User: The target is a putative anti-anti-sigma regulatory factor from Leptospira.

Target sequence: MNPKVFRLDSVDLNVRIKMVTELTTEKSYLIESNRLDLYSAQGLEEEMTKLFQKGMSVIYIDFSNVEEVSSAVLGLFLYKKVMFQKQGVRLFLINVKPQIQKILKILHLSGHLLP

Starting nanobody, numbered sequentially: QVQLVESGGGLVQPGGSLRLSCAASGFNLRFYLINWVRQPPGKGLEWVSGIFVIVGYTTYADSVEGRFTIIRDNDKKMVYLQMTSLKTEDTAVYYCAREKNGVLGRGKLDFAVEGQGTQVTVSS

Here is the predicted structure of the unmutated complex.
């Protein structure tokens, strides 16, 4: 079962799974694209909203495939980090390639986006 | 047509203050990192500061941290650079810019400088 997708409207499907409340739940989600530009990110905000699950404490976004990223996508991750933090959920990028790590360091984003 | 137009430069004495303006048109400012970059006399472009407009997150080169403040006005589609405690080494043509080619990669920031810039001269 792929944990990346969960729909809150499961009530409409008359399927009820009792939520297990955990103090910490960590999930990792792989970005499959090597280039995250504005167009490849059009659905990303919708997918990021779906990542929240009750009981989570940390979400990791696996950047191991990502070679290029737009500022729009970095801005989206910063925005979602703020939104998830309001719900008690931390968001981090992991497995970030060295070339992107250098850019994050120049922009002083490493402390905000990396673990 | 994407345009970023700089204004507000001038001659000031060391220790002085100046506020630069960047007027944006032709794109949704909210979704971008907007940068101030500068070109000192006889030198290449140097990144000064940036703002991720959607969240208001600001970031600064070490050489200007604590002296410069980048500010957004989403309603007017403006970004400002408030400069204080100016030094002679701040003398440069200042530009506002987005990243070149729409993506950040390859280990460096590269900027699409499209405006004429605005001259800042800090001199006694």
């Amino acid at each position: 079962m792929n944990p990346k997708v969960f729909r809150l409207d499961s009530v409409d499907l008359n399927v009820r799974i009792k939520m297990v409340t955990e103090l910490t739940t960590e999930k990792s989600y792989l970005i499959e694209s090597n280039r995250l530009d504005l167009y490849s990110a059009q659905g990303l905000e919708e997918e990021m909203t779906k990542l929240f699950q009750k009981g989570m404490s940390v979400i990791y976004i696996d950047f191991s495939n990502v070679e290029e990223v737009s500022s729009a996508v970095l801005g989206l991750f910063l925005y979602k980090k703020v939104m998830f933090q309001k719900q008690g959920v931390r968001l981090f990028l992991i497995n970030v390639k060295p070339q992107i790590q250098k850019i994050l360091k120049i922009l002083h984003l490493s402390g905000h986006l990396l673990p | 047509q994407v345009q970023l137009v700089e204004s507000g430069g001038g001659l000031v004495q060391p220790g002085g203050s100046l506020r630069l303006s960047c007027a944006a048109s032709g794109f949704n400012l909210r979704f971008y990192l907007i940068n101030w970059v500068r070109q000192p006399p006889g030198k290449g472009l140097e990144w000064v500061s940036g703002i991720f407009v959607i969240v208001g997150y600001t970031t600064y080169a070490d050489s200007v941290e604590g002296r410069f403040t980048i500010i957004r006005d989403n309603d007017k589609k403006m970004v400002y650079l408030q400069m204080t405690s100016l030094k002679t080494e701040d003398t440069a043509v200042y530009y506002c810019a987005r990243e070149k080619n729409g993506v950040l990669g390859r280990g460096k920031l590269d900027f699409a400088v499209e405006g004429q810039g605005t001259q800042v001269t800090v001199s006694s």

Advisor: Every structure and effect described here is computed, and none is confirmed by experiment.

User: What do L33I and F52P do to the binder?

Advisor: Predicted binding is greatly reduced. Binder Leu33 makes a backbone hydrogen bond to target Ser71, while binder Phe52 rests against target Ser71, Leu74, Gly75, Leu78, Leu107 and Leu109. Losing that aromatic cover may be costly, but the candidate cannot be placed reliably, and either substitution could be responsible.

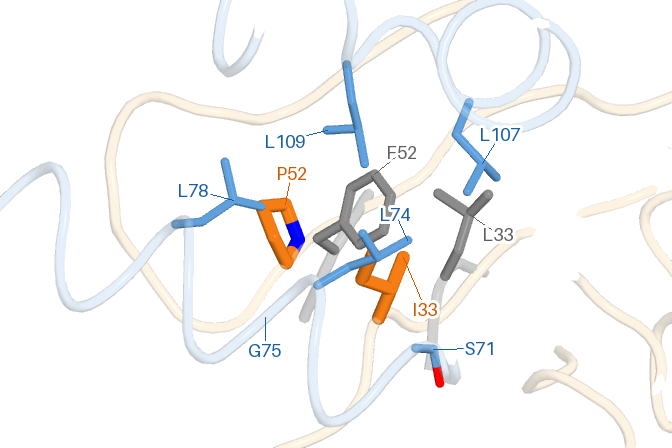
L33I and F52P near target Ser71, Leu78 and Leu107, with old side chains gray, new ones orange and target residues blue. The close-ups each come from a single predicted structure, whose polar contacts are dashed; the discussion ignores those that don't recur across predictions.

User: What about F31Y?

Advisor: Predicted binding is improved, and this becomes the working design. Both rings graze target Ser71 and Ala72, and tyrosine also reaches target Leu38. Its hydroxyl may suit this edge of the interface, though such light contacts explain little.

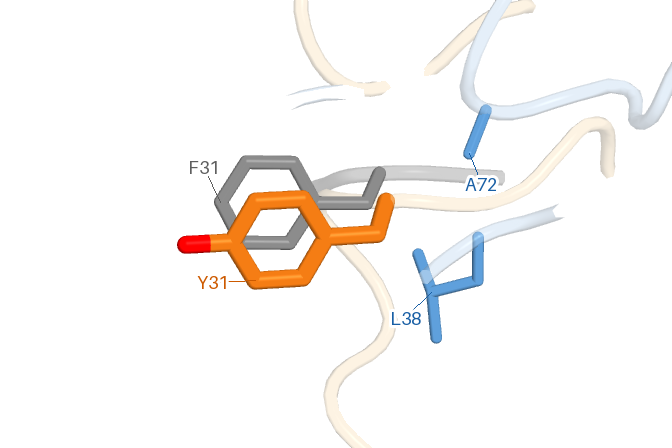
F31Y beside target Leu38 and Ala72.

User: And L109V?

Advisor: It is predicted to weaken binding sharply. Binder Leu109 lies against target Ile106 and Leu107; the shorter valine trades Ile106 for Ile103. Binder Thr59 also loses its hydrogen bonds to target Leu107 and His108, suggesting that leucine's reach helps seat this whole region.

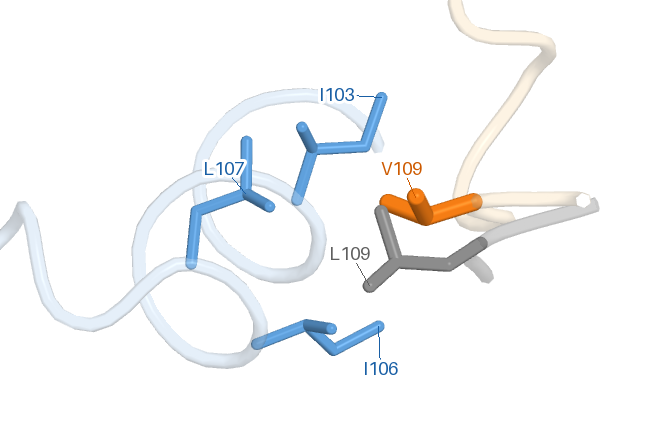
L109V with target Ile103, Ile106 and Leu107.

User: How about Y31F with G107R?

Advisor: The predicted effect is strongly negative. Binder position 31 gives up target Leu38, and binder Arg107 keeps none of glycine's light contacts along the target helix from Gln99 to Ile106. The loss exceeds the earlier gain from tyrosine, so arginine probably contributes.

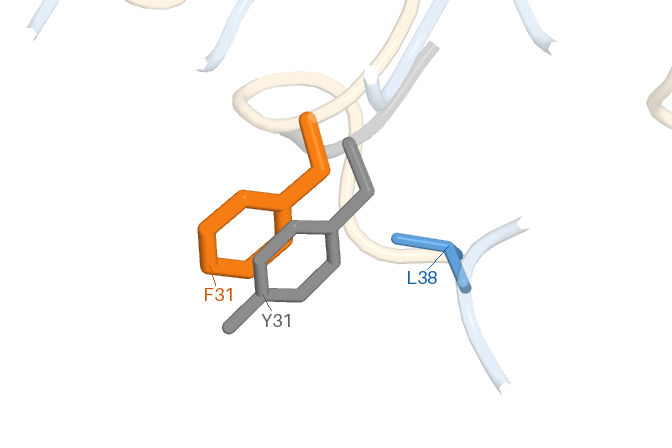
Y31F beside target Leu38.

User: What happens with E99V and G102L?

Advisor: This candidate is predicted to bind far more weakly. Binder Glu99 hydrogen-bonds to both the backbone and side chain of target Ser71, which valine's side chain cannot do. Binder Leu102 only brushes target Val69 and Ser70. The missing bonds are a plausible cause, although the substitutions are not separated.

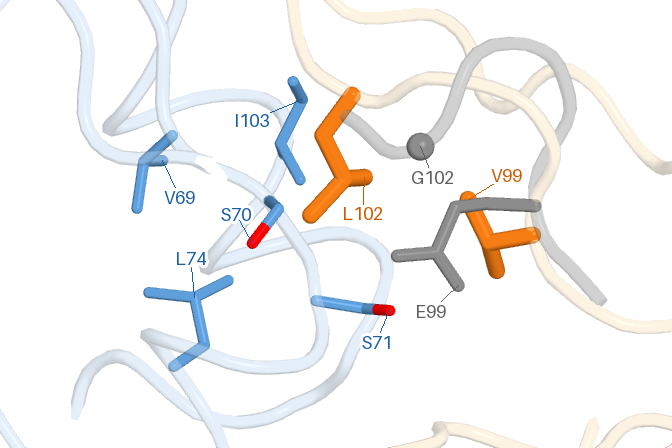
E99V and G102L near target Val69, Ser70 and Ser71, with the old binder overlaid on the new pose.

User: And I54L with G107L?

Advisor: Predicted binding is reduced. Binder position 54 shifts from target Gly75 to Tyr79, while binder Leu107 loses glycine's light touch on target Gln99. The added bulk at 107 brings no firm packing, but the contacts do not single out a cause.

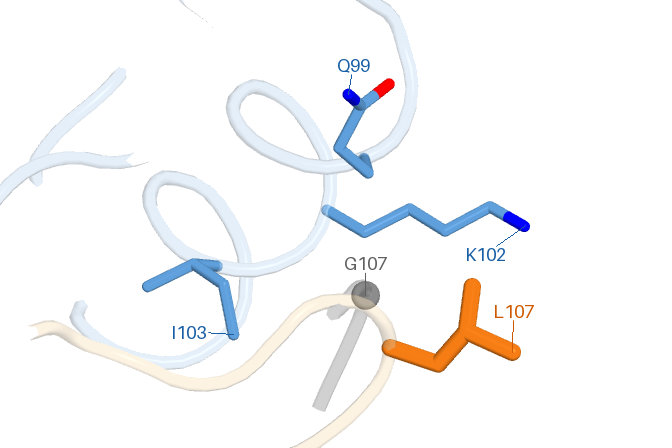
G107L near target Gln99, Lys102 and Ile103.

User: What do L33M and L104F do?

Advisor: They are predicted to strengthen binding, and both enter the working design. Binder Met33 keeps the contacts with target Ser71 and Leu107. Binder Phe104 retains the backbone hydrogen bond to target Val69 and still meets Ser71 and Ile103. Binder Asn101 gains a backbone hydrogen bond to target Arg35, perhaps reflecting a better seated loop.

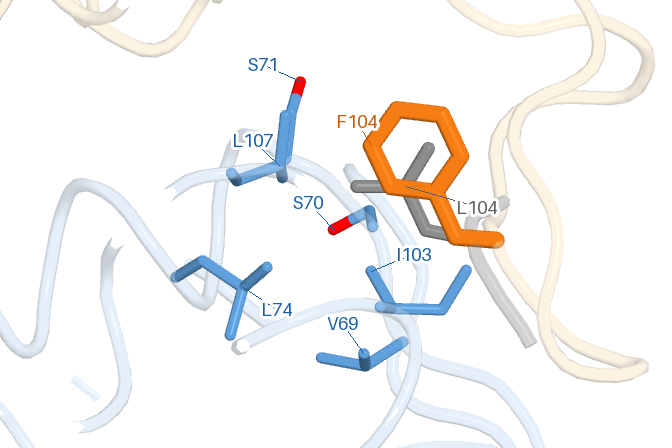
L104F among target Val69, Ser71 and Ile103.

User: What about L29F?

Advisor: Predicted binding is essentially unchanged, so binder Leu29 stays. Neither side chain holds a lasting contact with the target, which probably explains the tolerance.

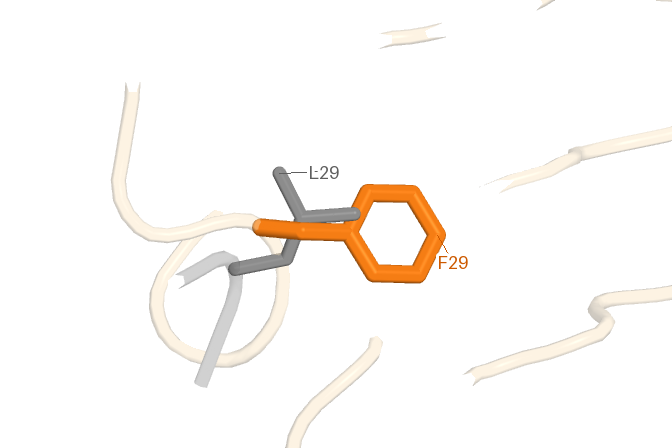
L29F, with no target residue near enough to show.

User: And R106L?

Advisor: The predicted effect is roughly neutral, and the working design stands. Arginine and leucine both merely skim target Gln99, so the charge seems to contribute little here.

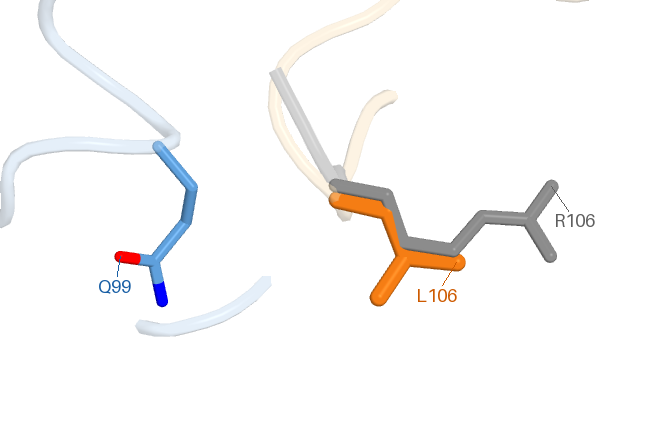
R106L beside target Gln99.

User: How does Y57T with F104P fare?

Advisor: It is predicted to bind more weakly. Binder Tyr57 covers target Leu78, Leu109 and His112, and hydrogen-bonds to His112 and the His108 backbone; threonine keeps only Leu78. Binder Pro104, lacking an amide hydrogen, loses the backbone bond to target Val69. A salt bridge between binder Arg106 and target Glu68 appears but apparently cannot compensate.

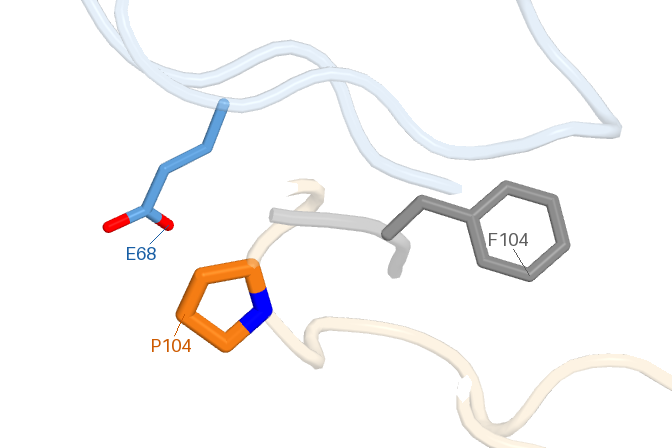
F104P near target Glu68, with the old binder overlaid on the new pose.

User: What about Y32A with R106Q?

Advisor: The predicted effect is positive, and the working design takes both. Binder Ala32 gives up tyrosine's contact with target Leu38, while binder Gln106 lightly touches target Glu67 as well as Gln99. These contacts do not account for the gain.

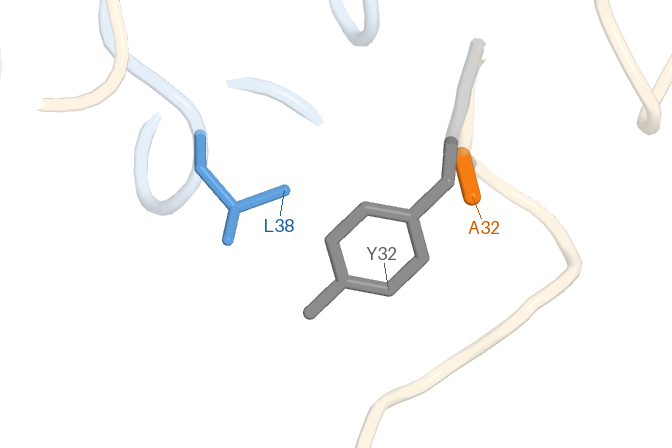
Y32A beside target Leu38.

User: And Y57A with G107Y?

Advisor: Predicted binding is greatly reduced. Binder Ala57 loses both of tyrosine's hydrogen bonds and scarcely reaches target Leu78. Binder Tyr107 settles against target Gln99, but binder Trp47 loses its packing against target Ile106. Removing one ring and introducing the other may both hurt.

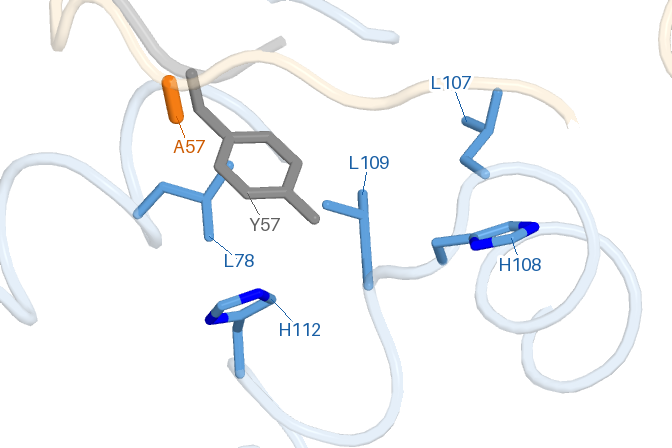
Y57A facing target Leu78, His108, Leu109 and His112.

User: What do V55Y and L109K do?

Advisor: They are predicted to weaken binding. Binder Tyr55 keeps target Tyr79 but exchanges Leu78 for Gly75. Binder Lys109 abandons target Ile103, Ile106 and Leu107, a greasy patch that probably disfavors a charge, though either substitution may contribute.

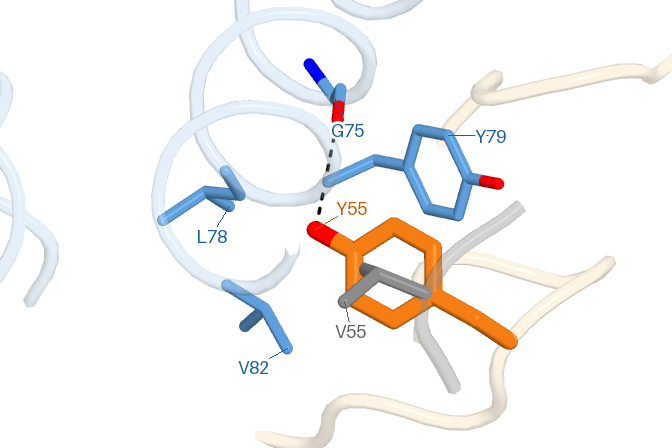
V55Y near target Gly75, Leu78 and Tyr79.

User: What about F104L alone?

Advisor: Predicted binding is about unchanged, so binder Phe104 stays. Leucine preserves the backbone bond to target Val69 and the contacts with Ser71 and Ile103, adding Ser70 and Leu74. Either hydrophobic side chain seems adequate, hinting that binder Met33 matters more in the earlier pair.

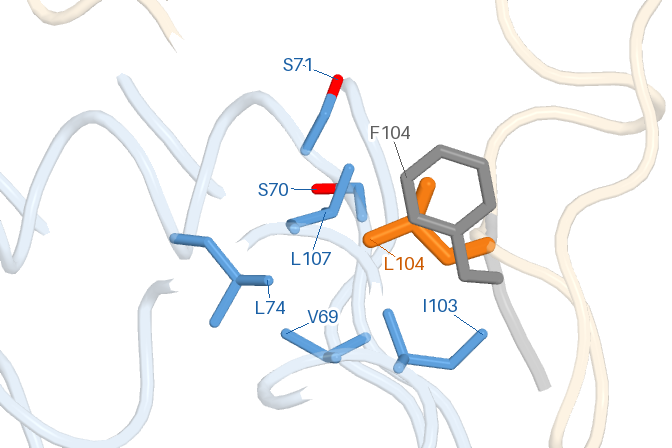
F104L among target Val69, Ser71, Leu74 and Ile103.

User: And I54M with E99S?

Advisor: The predicted effect is negative. Binder Met54 keeps target Tyr79 but loses Gly75. Binder Ser99 is polar yet apparently too short to reproduce glutamate's hydrogen bonds to target Ser71. Neither loss is tested alone.

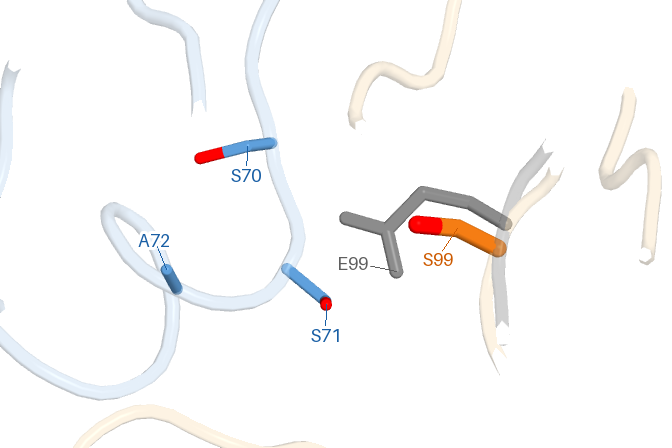
E99S near target Ser70, Ser71 and Ala72.

User: How about T59I with F104M?

Advisor: This candidate is predicted to bind more weakly. Binder Ile59 still lies against target Leu107 but lacks the hydroxyl that bonds to that residue's backbone and to target His108. Binder Trp47 also loses its packing. Since binder Met104 preserves phenylalanine's contacts, position 59 is the likelier cause, though unproven.

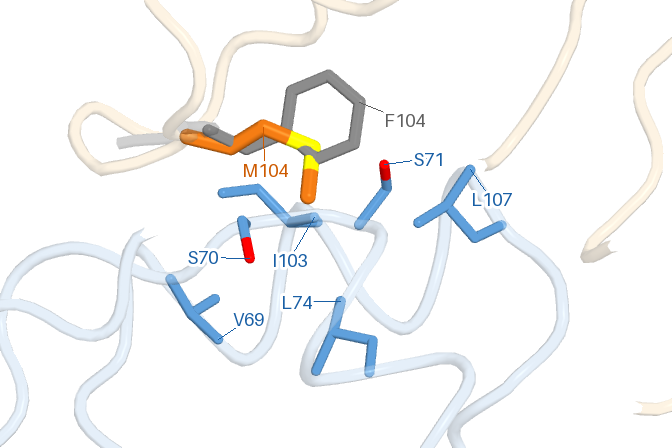
F104M among target Val69, Ser70, Ser71 and Ile103.

User: What happens with I54W and F104L?

Advisor: Predicted binding is effectively unchanged, and neither is kept. Binder Trp54 lets go of target Gly75 and Tyr79, while binder Leu104 behaves as before. New contacts from binder Gln106 to target Glu67, Glu68 and Gln99 may offset the loss.

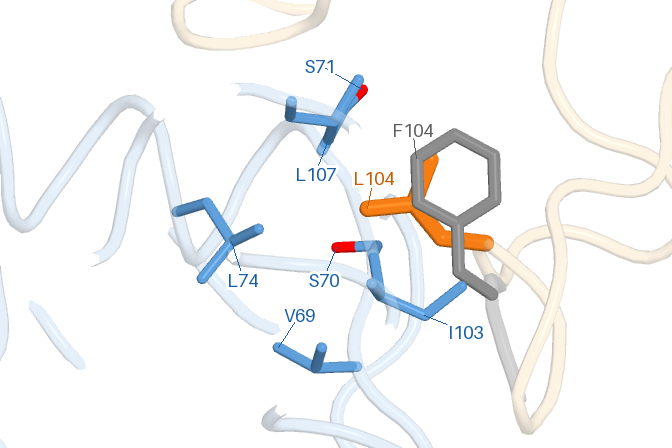
F104L near target Val69, Leu74 and Ile103.

User: And Y31I with F104Q?

Advisor: Predicted binding is reduced. In the working design, binder Tyr31 now sits against target Ala41, Glu45 and Ala72, hydrogen-bonding to Glu45; isoleucine meets only target Leu38. Binder Gln104 keeps the backbone bond but loses target Ser71. Both the missing hydroxyl and a polar group beside target Ile103 could matter.

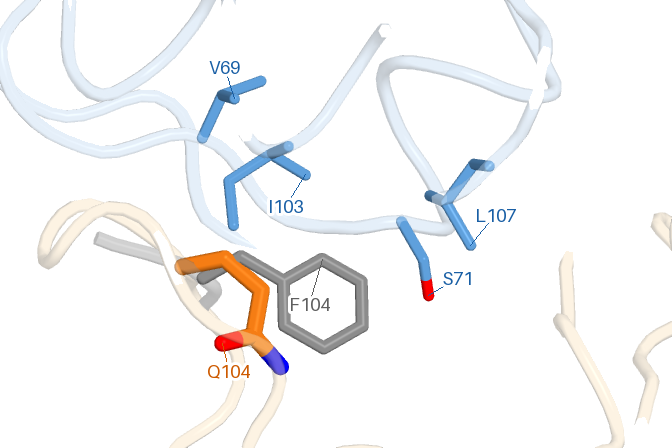
F104Q near target Val69, Ser71 and Ile103.

User: Which candidate is best overall?

Advisor: The working design carrying F31Y, Y32A, L33M, L104F and R106Q is predicted to bind far more tightly than the start, with a confidently modelled interface.

Its sequence: QVQLVESGGGLVQPGGSLRLSCAASGFNLRYAMINWVRQPPGKGLEWVSGIFVIVGYTTYADSVEGRFTIIRDNDKKMVYLQMTSLKTEDTAVYYCAREKNGVFGQGKLDFAVEGQGTQVTVSS

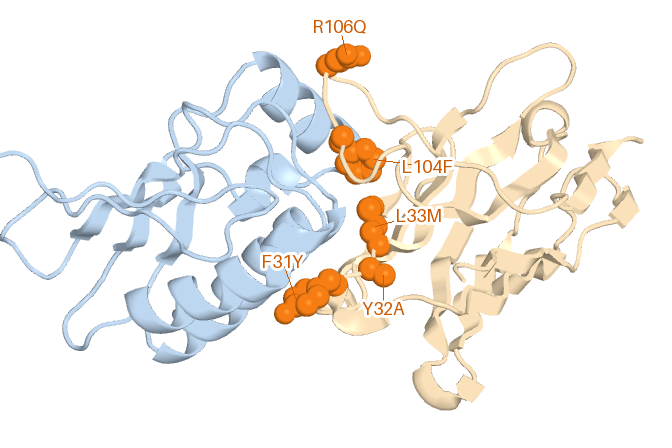
The whole complex, with the target pale blue, the binder pale orange and side chains that differ from the start as orange spheres.

User: What does this target want from a binder?

Advisor: The predictions favor hydrophobic cover on two target helices. Aromatic binder Phe52 and Tyr57, with aliphatic Ile54 and Val55, cover the region around target Gly75, Leu78 and Tyr79. Binder Trp47 and Leu109 cover target Ile106 and Leu107.

They also favor polar groups with suitable reach, pairing binder Glu99 with target Ser71, binder Thr59 and Tyr57 with target His108, and binder Tyr31 with target Glu45. Methionine suits binder position 33, while 104 does best with phenylalanine or leucine and a backbone free to bond to target Val69.

Binder positions 29, 32 and 106 appear tolerant. The predictions argue against shortening binder Leu109 and, less certainly because the substitutions come in pairs, against a charge there, proline at 52 or 104, bulk replacing Gly107, or stripping the hydrogen-bonding groups from 57, 59 and 99.